Designing a minibinder against a plasmid stabilization protein

Target, a plasmid stabilization protein from the Parcubacteria group (possibly a single domain of it): MSLDANWELSVDPKVYKELSKIPKDYADKIIGVIESLAFDPYAGDIEKIKDEQCVWRRRVGRYRIFYELYPDSKLVSVFHIEIRGSKTY

Starting binder, 89 residues: MLNFSREELEEMLSVARELKENGSLAEALSSNSGNMFRALRSYIRLGYLFFRLFDDDDDDDIDEEEFEQLFREKEDDLIEVLEEMLREQ

This is the structural model for those sequences.
Amino acid sequence: MSLDANWELSVDPKVYKELSKIPKDYADKIIGVIESLAFDPYAGDIEKIKDEQCVWRRRVGRYRIFYELYPDSKLVSVFHIEIRGSKTY
Amino acid sequence: MLNFSREELEEMLSVARELKENGSLAEALSSNSGNMFRALRSYIRLGYLFFRLFDDDDDDDIDEEEFEQLFREKEDDLIEVLEEMLREQ
């Protein structure tokens, strides 16, 4: 049986720039979590963002990973990294 | 300080070389289906390293086309940096 359960992962280039401003130890944790979204985007400390279509948030320590989920196409699109306490969500 | 393990650097260098040779991220990632998630993680690390090395803060907005063009301009420099980091291991 095919392992088509894996999701396709897309990362917005803005995210690479946001990651580059984070100390490597924390960035490595975030990178690992982003990769893991392709296995199971519903795992971990996550919350669906109210009043947004398809937008989810995964908490990693003091950082939050924002991504869109498209279950019909099995696509995860990561578009923003935020440090806890910043004003956006 | 940028402190990657030898294994991480080898994977990053492999992906960077494939991107330069093939010109296609999708092809480079898909050709390693058993290693696709390692390749994806390494690609994200390349993006991280890329902006740590070459980000000069005068580009607050970057879209995919701009990122691809800048990456092409710097890909040889990026590969050289990775090779030097490995030699220092």

The site combines hydrophobic target residues, including L9, V11, Y16, L19, I31 and F39, with basic K17, K21 and K24 and acidic D28 and E35. The binder meets it mainly with its third helix. Every mutation below is in the binder, and the starting sequence is the first working design. All structures and binding changes are computational predictions, not observations.

Problem. What does I44K, in the third helix, do to binding?

Solution. Computed binding goes down sharply. I44 rests against target Y16, I31 and I34, whereas the lysine candidate cannot be placed reliably. Burying a charge among these hydrophobic side chains is probably costly.

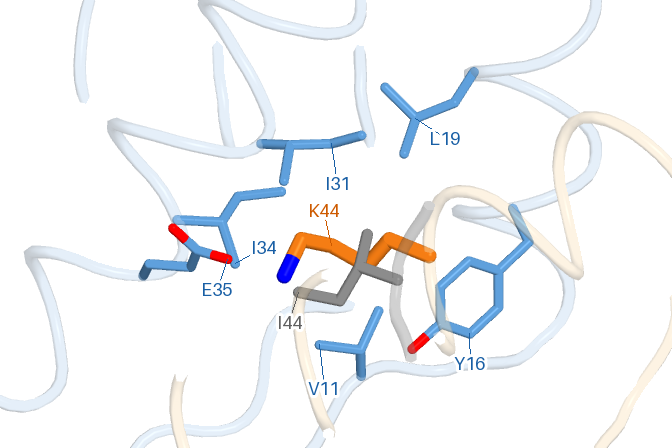
I44K near target Y16, I31 and I34, with the old side chain gray, the new one orange and target residues blue. These views use one predicted model apiece and draw its polar contacts as dashes; a bond that most other predictions lack is treated as absent in the text.

Problem. How does L2W, in the N-terminal loop, fare?

Solution. It is expected to hurt. Leucine only grazes target K24, and tryptophan finds no lasting partner. So small a contact change hardly explains the loss.

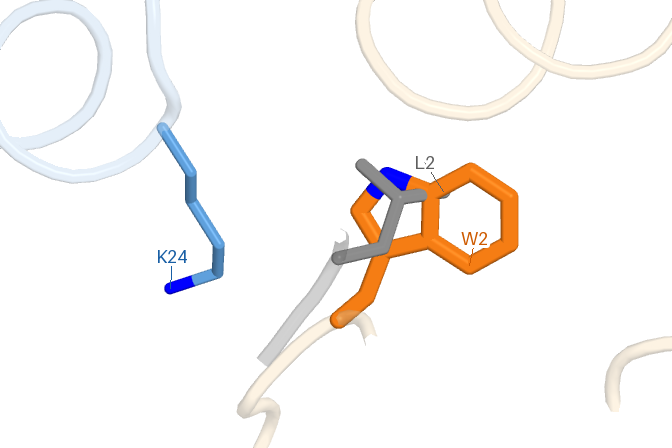
L2W beside target K24.

Problem. What about N3V, next door?

Solution. Predicted affinity is essentially unchanged. Both residues hydrogen-bond to target K24 through their backbone, which valine can supply as well as asparagine. The working design keeps N3.

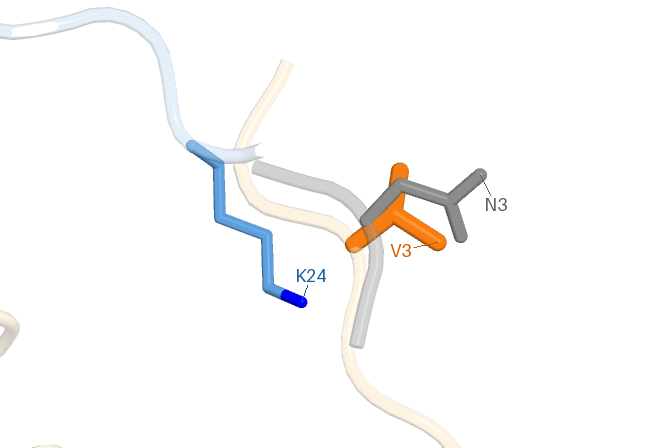
N3V beside target K24.

Problem. What follows from E8A+R41W+R45N+Y48M?

Solution. Predicted affinity decreases. A8 removes a negative charge near target D28, and W41 lies against target I31, G32 and E35. However, the arginines' salt bridges to target E35 and D28 disappear. M48 retains much of tyrosine's packing but not its hydrogen bonding to the backbone of target I22 and K24. These polar losses may matter, though no mutation can be singled out.

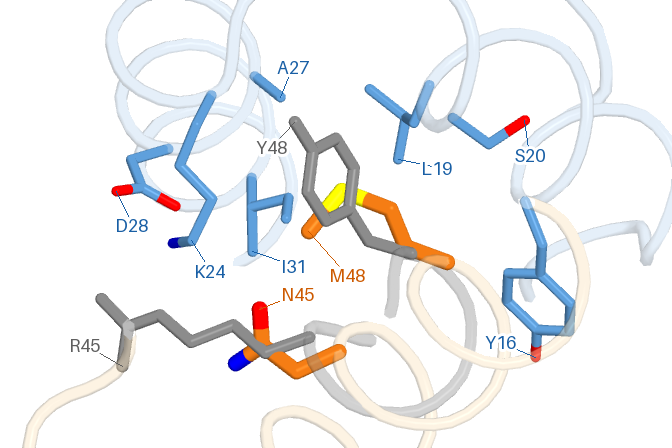
Y48M and R45N with target L19, S20, K24, D28 and I31.

Problem. How does F37H+F51A+R52Y+E80A compare with the working design?

Solution. Computed binding goes down, and no dependable pose emerges. Before mutation, F37 covers target N6, E35, A38 and F39, F51 lies on target Y16 and K17, and R52 hydrogen-bonds to the target S20 backbone. E80 has no stable contact. Lost aromatic packing is a possible cause, but the new contacts are unknown.

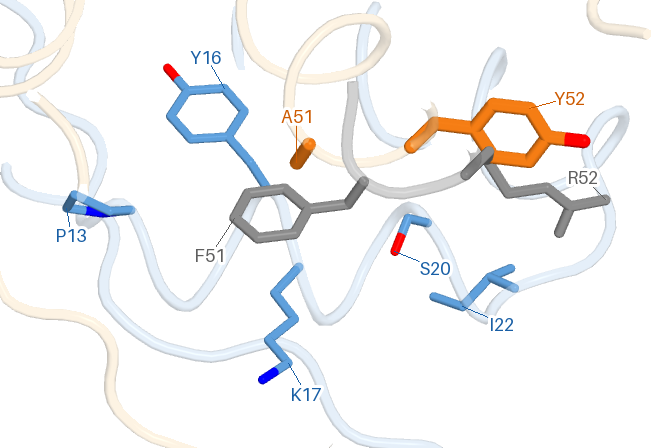
F51A and R52Y near target Y16, K17 and S20.

Problem. What does F37H do alone?

Solution. Computed binding holds about level. Histidine keeps only the contact with target F39, so this position seems to tolerate a smaller, more polar ring. F37H alone does not account for the previous result, and the working design retains F37.

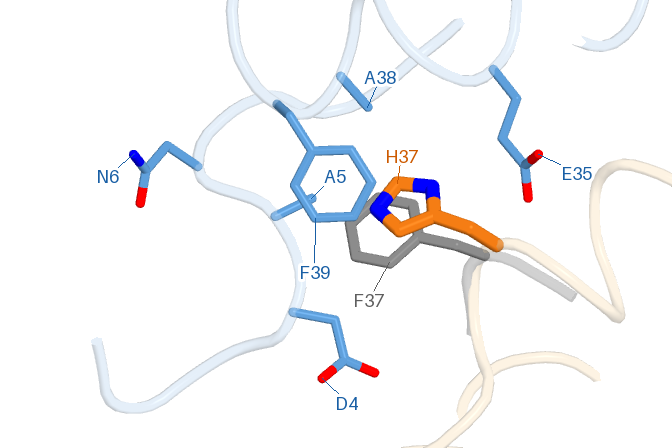
F37H near target N6, E35, A38 and F39.

Problem. What is the effect of I44V?

Solution. The mutation is expected to hurt. Valine still touches target Y16 and I31 but no longer reaches I34. The pose moves, and binder F67 leaves target Y16. The shorter side chain probably fills this hydrophobic patch less well.

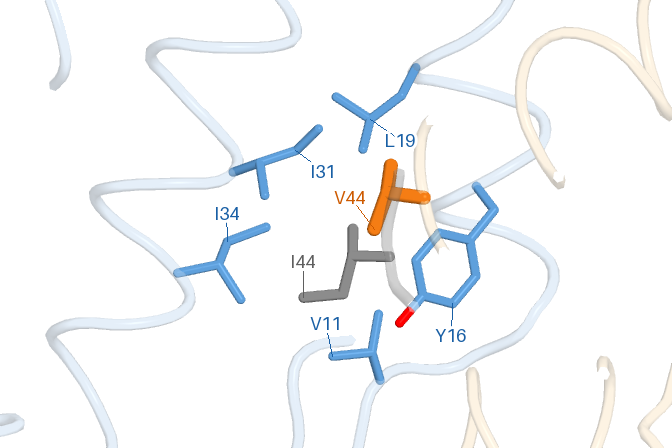
I44V among target Y16, I31 and I34.

Problem. How does the candidate F4R+R41A+I44L+D59S fare?

Solution. Predicted affinity stays about the same, and none of it is carried forward. L44 preserves isoleucine's contacts. A41 gives up the salt bridge to target E35, while R4 gains one to target D28 but sits near the like charge of target K24. The S59 backbone hydrogen-bonds to target K17, and binder D60 pairs with target K21. Gains and losses may cancel.

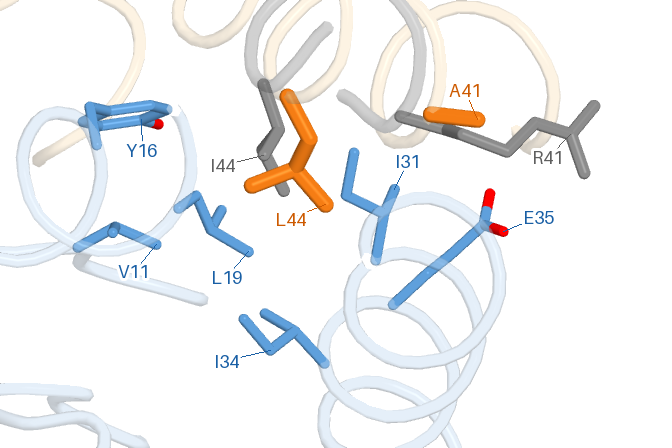
I44L and R41A with target Y16, I31, I34 and E35.

Problem. What happens with I44R?

Solution. Predicted affinity decreases steeply. Isoleucine's packing on target Y16, I31 and I34 gives way to an unresolved pose. As with lysine, a long, charged side chain appears ill suited to this nonpolar spot.

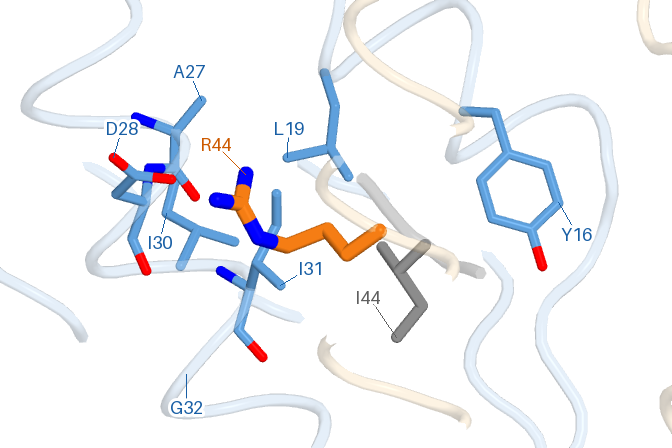
I44R, laid onto the earlier design's pose, near target Y16, L19 and I31.

Problem. What about D58E, in the acidic loop after the third helix?

Solution. Computed binding goes up, and this candidate becomes the working design. Neither residue touches the target steadily. Elsewhere, binder I44 and F67 lose contact with target Y16, and binder F37 with target E35. The contacts do not explain the gain.

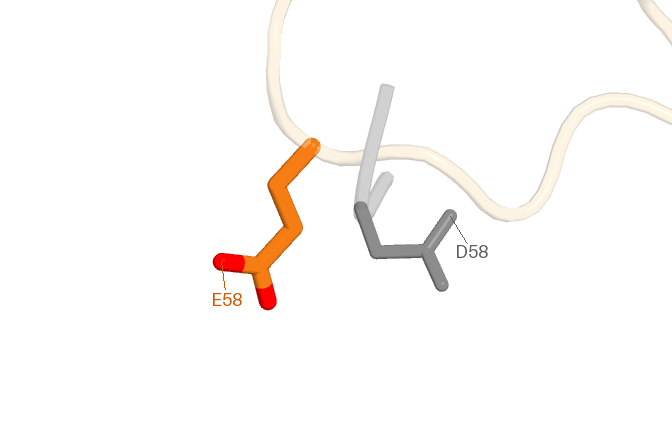
D58E, with no target residue close enough to be drawn.

Problem. With E58 in place, what does R41Y do?

Solution. It is expected to hurt. Tyrosine lies against target I31 and E35 but cannot form arginine's salt bridge to E35. Binder Y43 gains target Y16, while binder I44 loses target I34. The rigid ring may fit poorly here, since the earlier candidate with A41 lacked the bridge at no net cost.

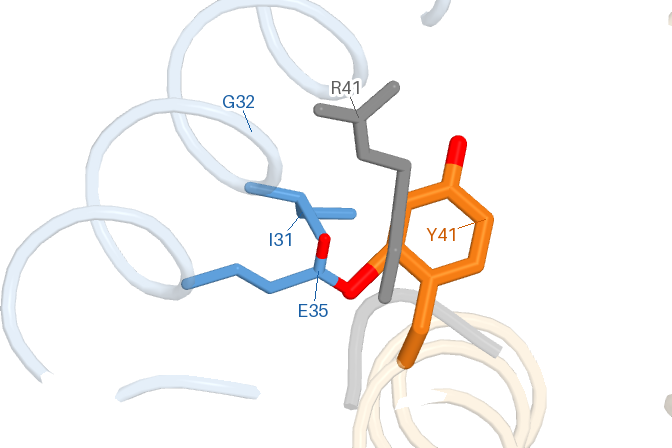
R41Y beside target I31, G32 and E35.

Problem. What comes of F4E+N32F+L40N+D60Q?

Solution. Computed binding goes down. F32 adds packing on target V11 and Y16, but E4 and N40 merely brush target K24 and E35, where their hydrophobic predecessors packed. Q60 remains marginal. Binder Y48 also loses its hydrogen bonding to the target backbone. The losses seem to outweigh the new aromatic contact.

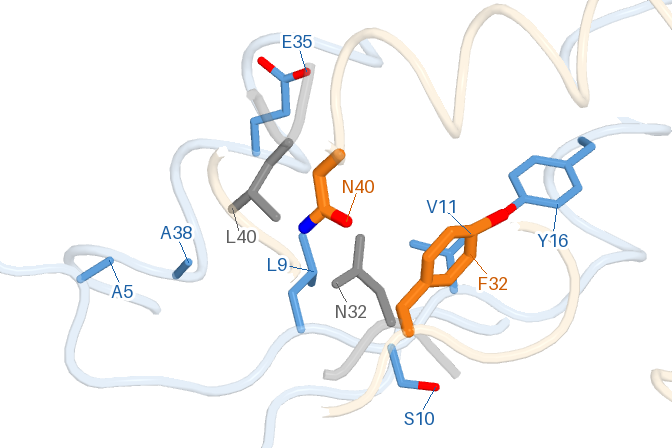
N32F and L40N with target L9, V11, Y16 and E35.

Problem. How does S30A+R41M+R52D+E84R compare?

Solution. Predicted affinity decreases greatly. M41 trades the salt bridge for packing on target L9 and E35. D52 loses arginine's hydrogen bonding to the backbone of target S20 and I22, and binder R45 loses its salt bridge to target D28. A30 and R84 have no lasting contacts. The short, acidic D52 is a plausible culprit, but it is not tested alone.

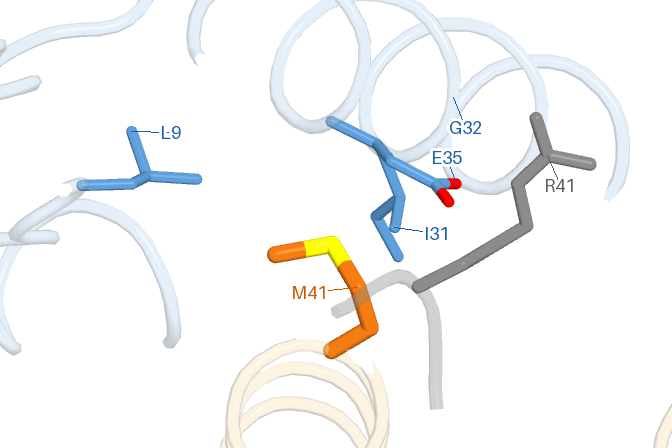
R41M near target L9, I31 and E35.

Problem. What is the effect of R41E?

Solution. The reversal is expected to hurt. A salt bridge with target E35 becomes a meeting of negative charges, so repulsion is the likely reason. Binder I44 also exchanges target I34 for Y16, and binder R45 leaves target I31.

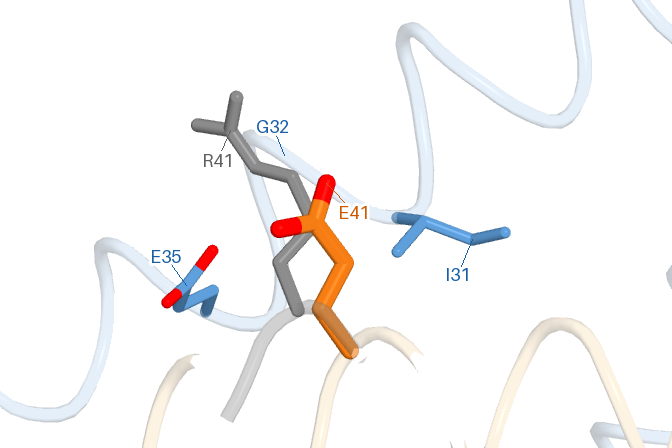
R41E beside target I31, G32 and E35.

Problem. What does I44L+G47A+F51A+D60G do?

Solution. Computed binding goes down. L44 adds target Y16 and E35 to its contacts, and A47 settles against target Y16. A51 keeps target Y16 but loses K17, whose hydrogen bond passes from the backbone of binder D59 to that of G60. Both candidates containing F51A fare worse, which suggests the ring matters without proving it.

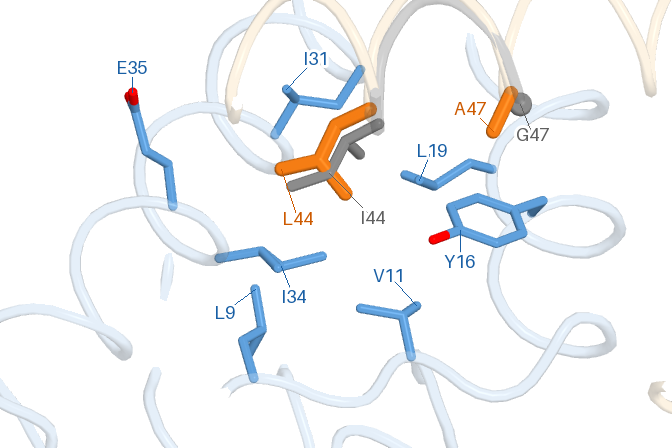
I44L and G47A with target Y16, I31, I34 and E35.

Problem. How does L2F+R41M+R52Y+E64Q fare?

Solution. Predicted affinity increases greatly, making this the working design. The pose shifts. F2 now packs against target K24 as binder F4 leaves it. Y52 gives up arginine's bonding to the target backbone to lie against K24 and hydrogen-bond with it. M41 rests on target E35 without a salt bridge, and the previously detached position 64 reaches target P13. Binder Y43 and I44 gain target Y16 and V11, respectively.

Aromatic rings suit the hydrocarbon stem of a lysine, which may contribute. Yet R41M and R52Y each appeared in a poorer candidate, so the credit belongs to the combination.

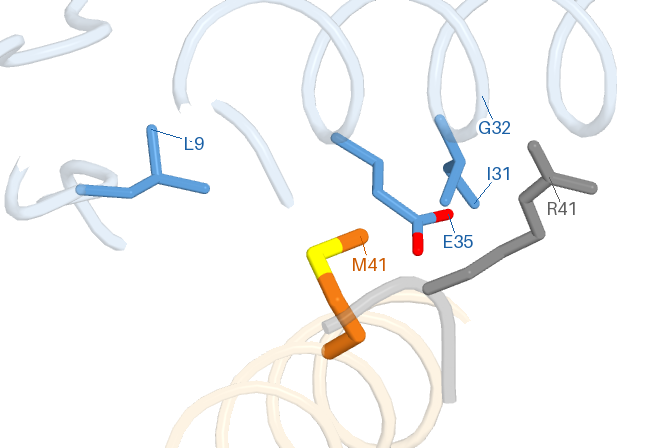
R41M near target L9, I31 and E35.

The best design overall carries L2F+R41M+R52Y+D58E+E64Q. It has a confidently modelled interface and is predicted to bind far better than the start.

Final sequence: MFNFSREELEEMLSVARELKENGSLAEALSSNSGNMFRALMSYIRLGYLFFYLFDDDEDDDIDQEEFEQLFREKEDDLIEVLEEMLREQ

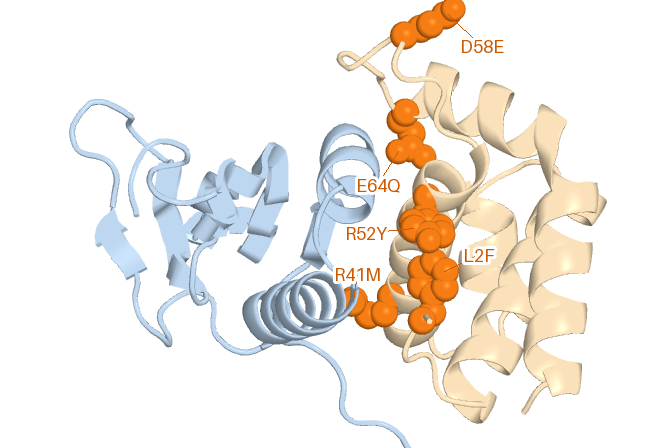
The final complex, with the target pale blue, the binder pale orange and side chains that differ from the start as orange spheres.

For this target, the predictions favor a hydrophobic helical face with polar contacts around it. Binder position 44 gives the clearest signal: isoleucine suits it, leucine may be tolerated, valine is poorer, and lysine and arginine are best avoided. In the final model, binder Y43, F51 and F67 join I44 around target Y16, while Y48 spans target L19, S20, A27 and I31. Keeping the rings at 48 and 51 looks prudent, though they were changed only in groups. Position 37 accepts phenylalanine or histidine.

At the edges, the best prediction places binder F2 and Y52 against target K24, Q64 against target P13, and acidic D55 and D60 against target K17. Glutamate is favored over aspartate at binder position 58, for reasons the contacts leave open. Facing target E35, binder position 41 can be arginine or, with suitable accompanying mutations, methionine. The predictions disfavor glutamate or tyrosine there, and tryptophan at position 2.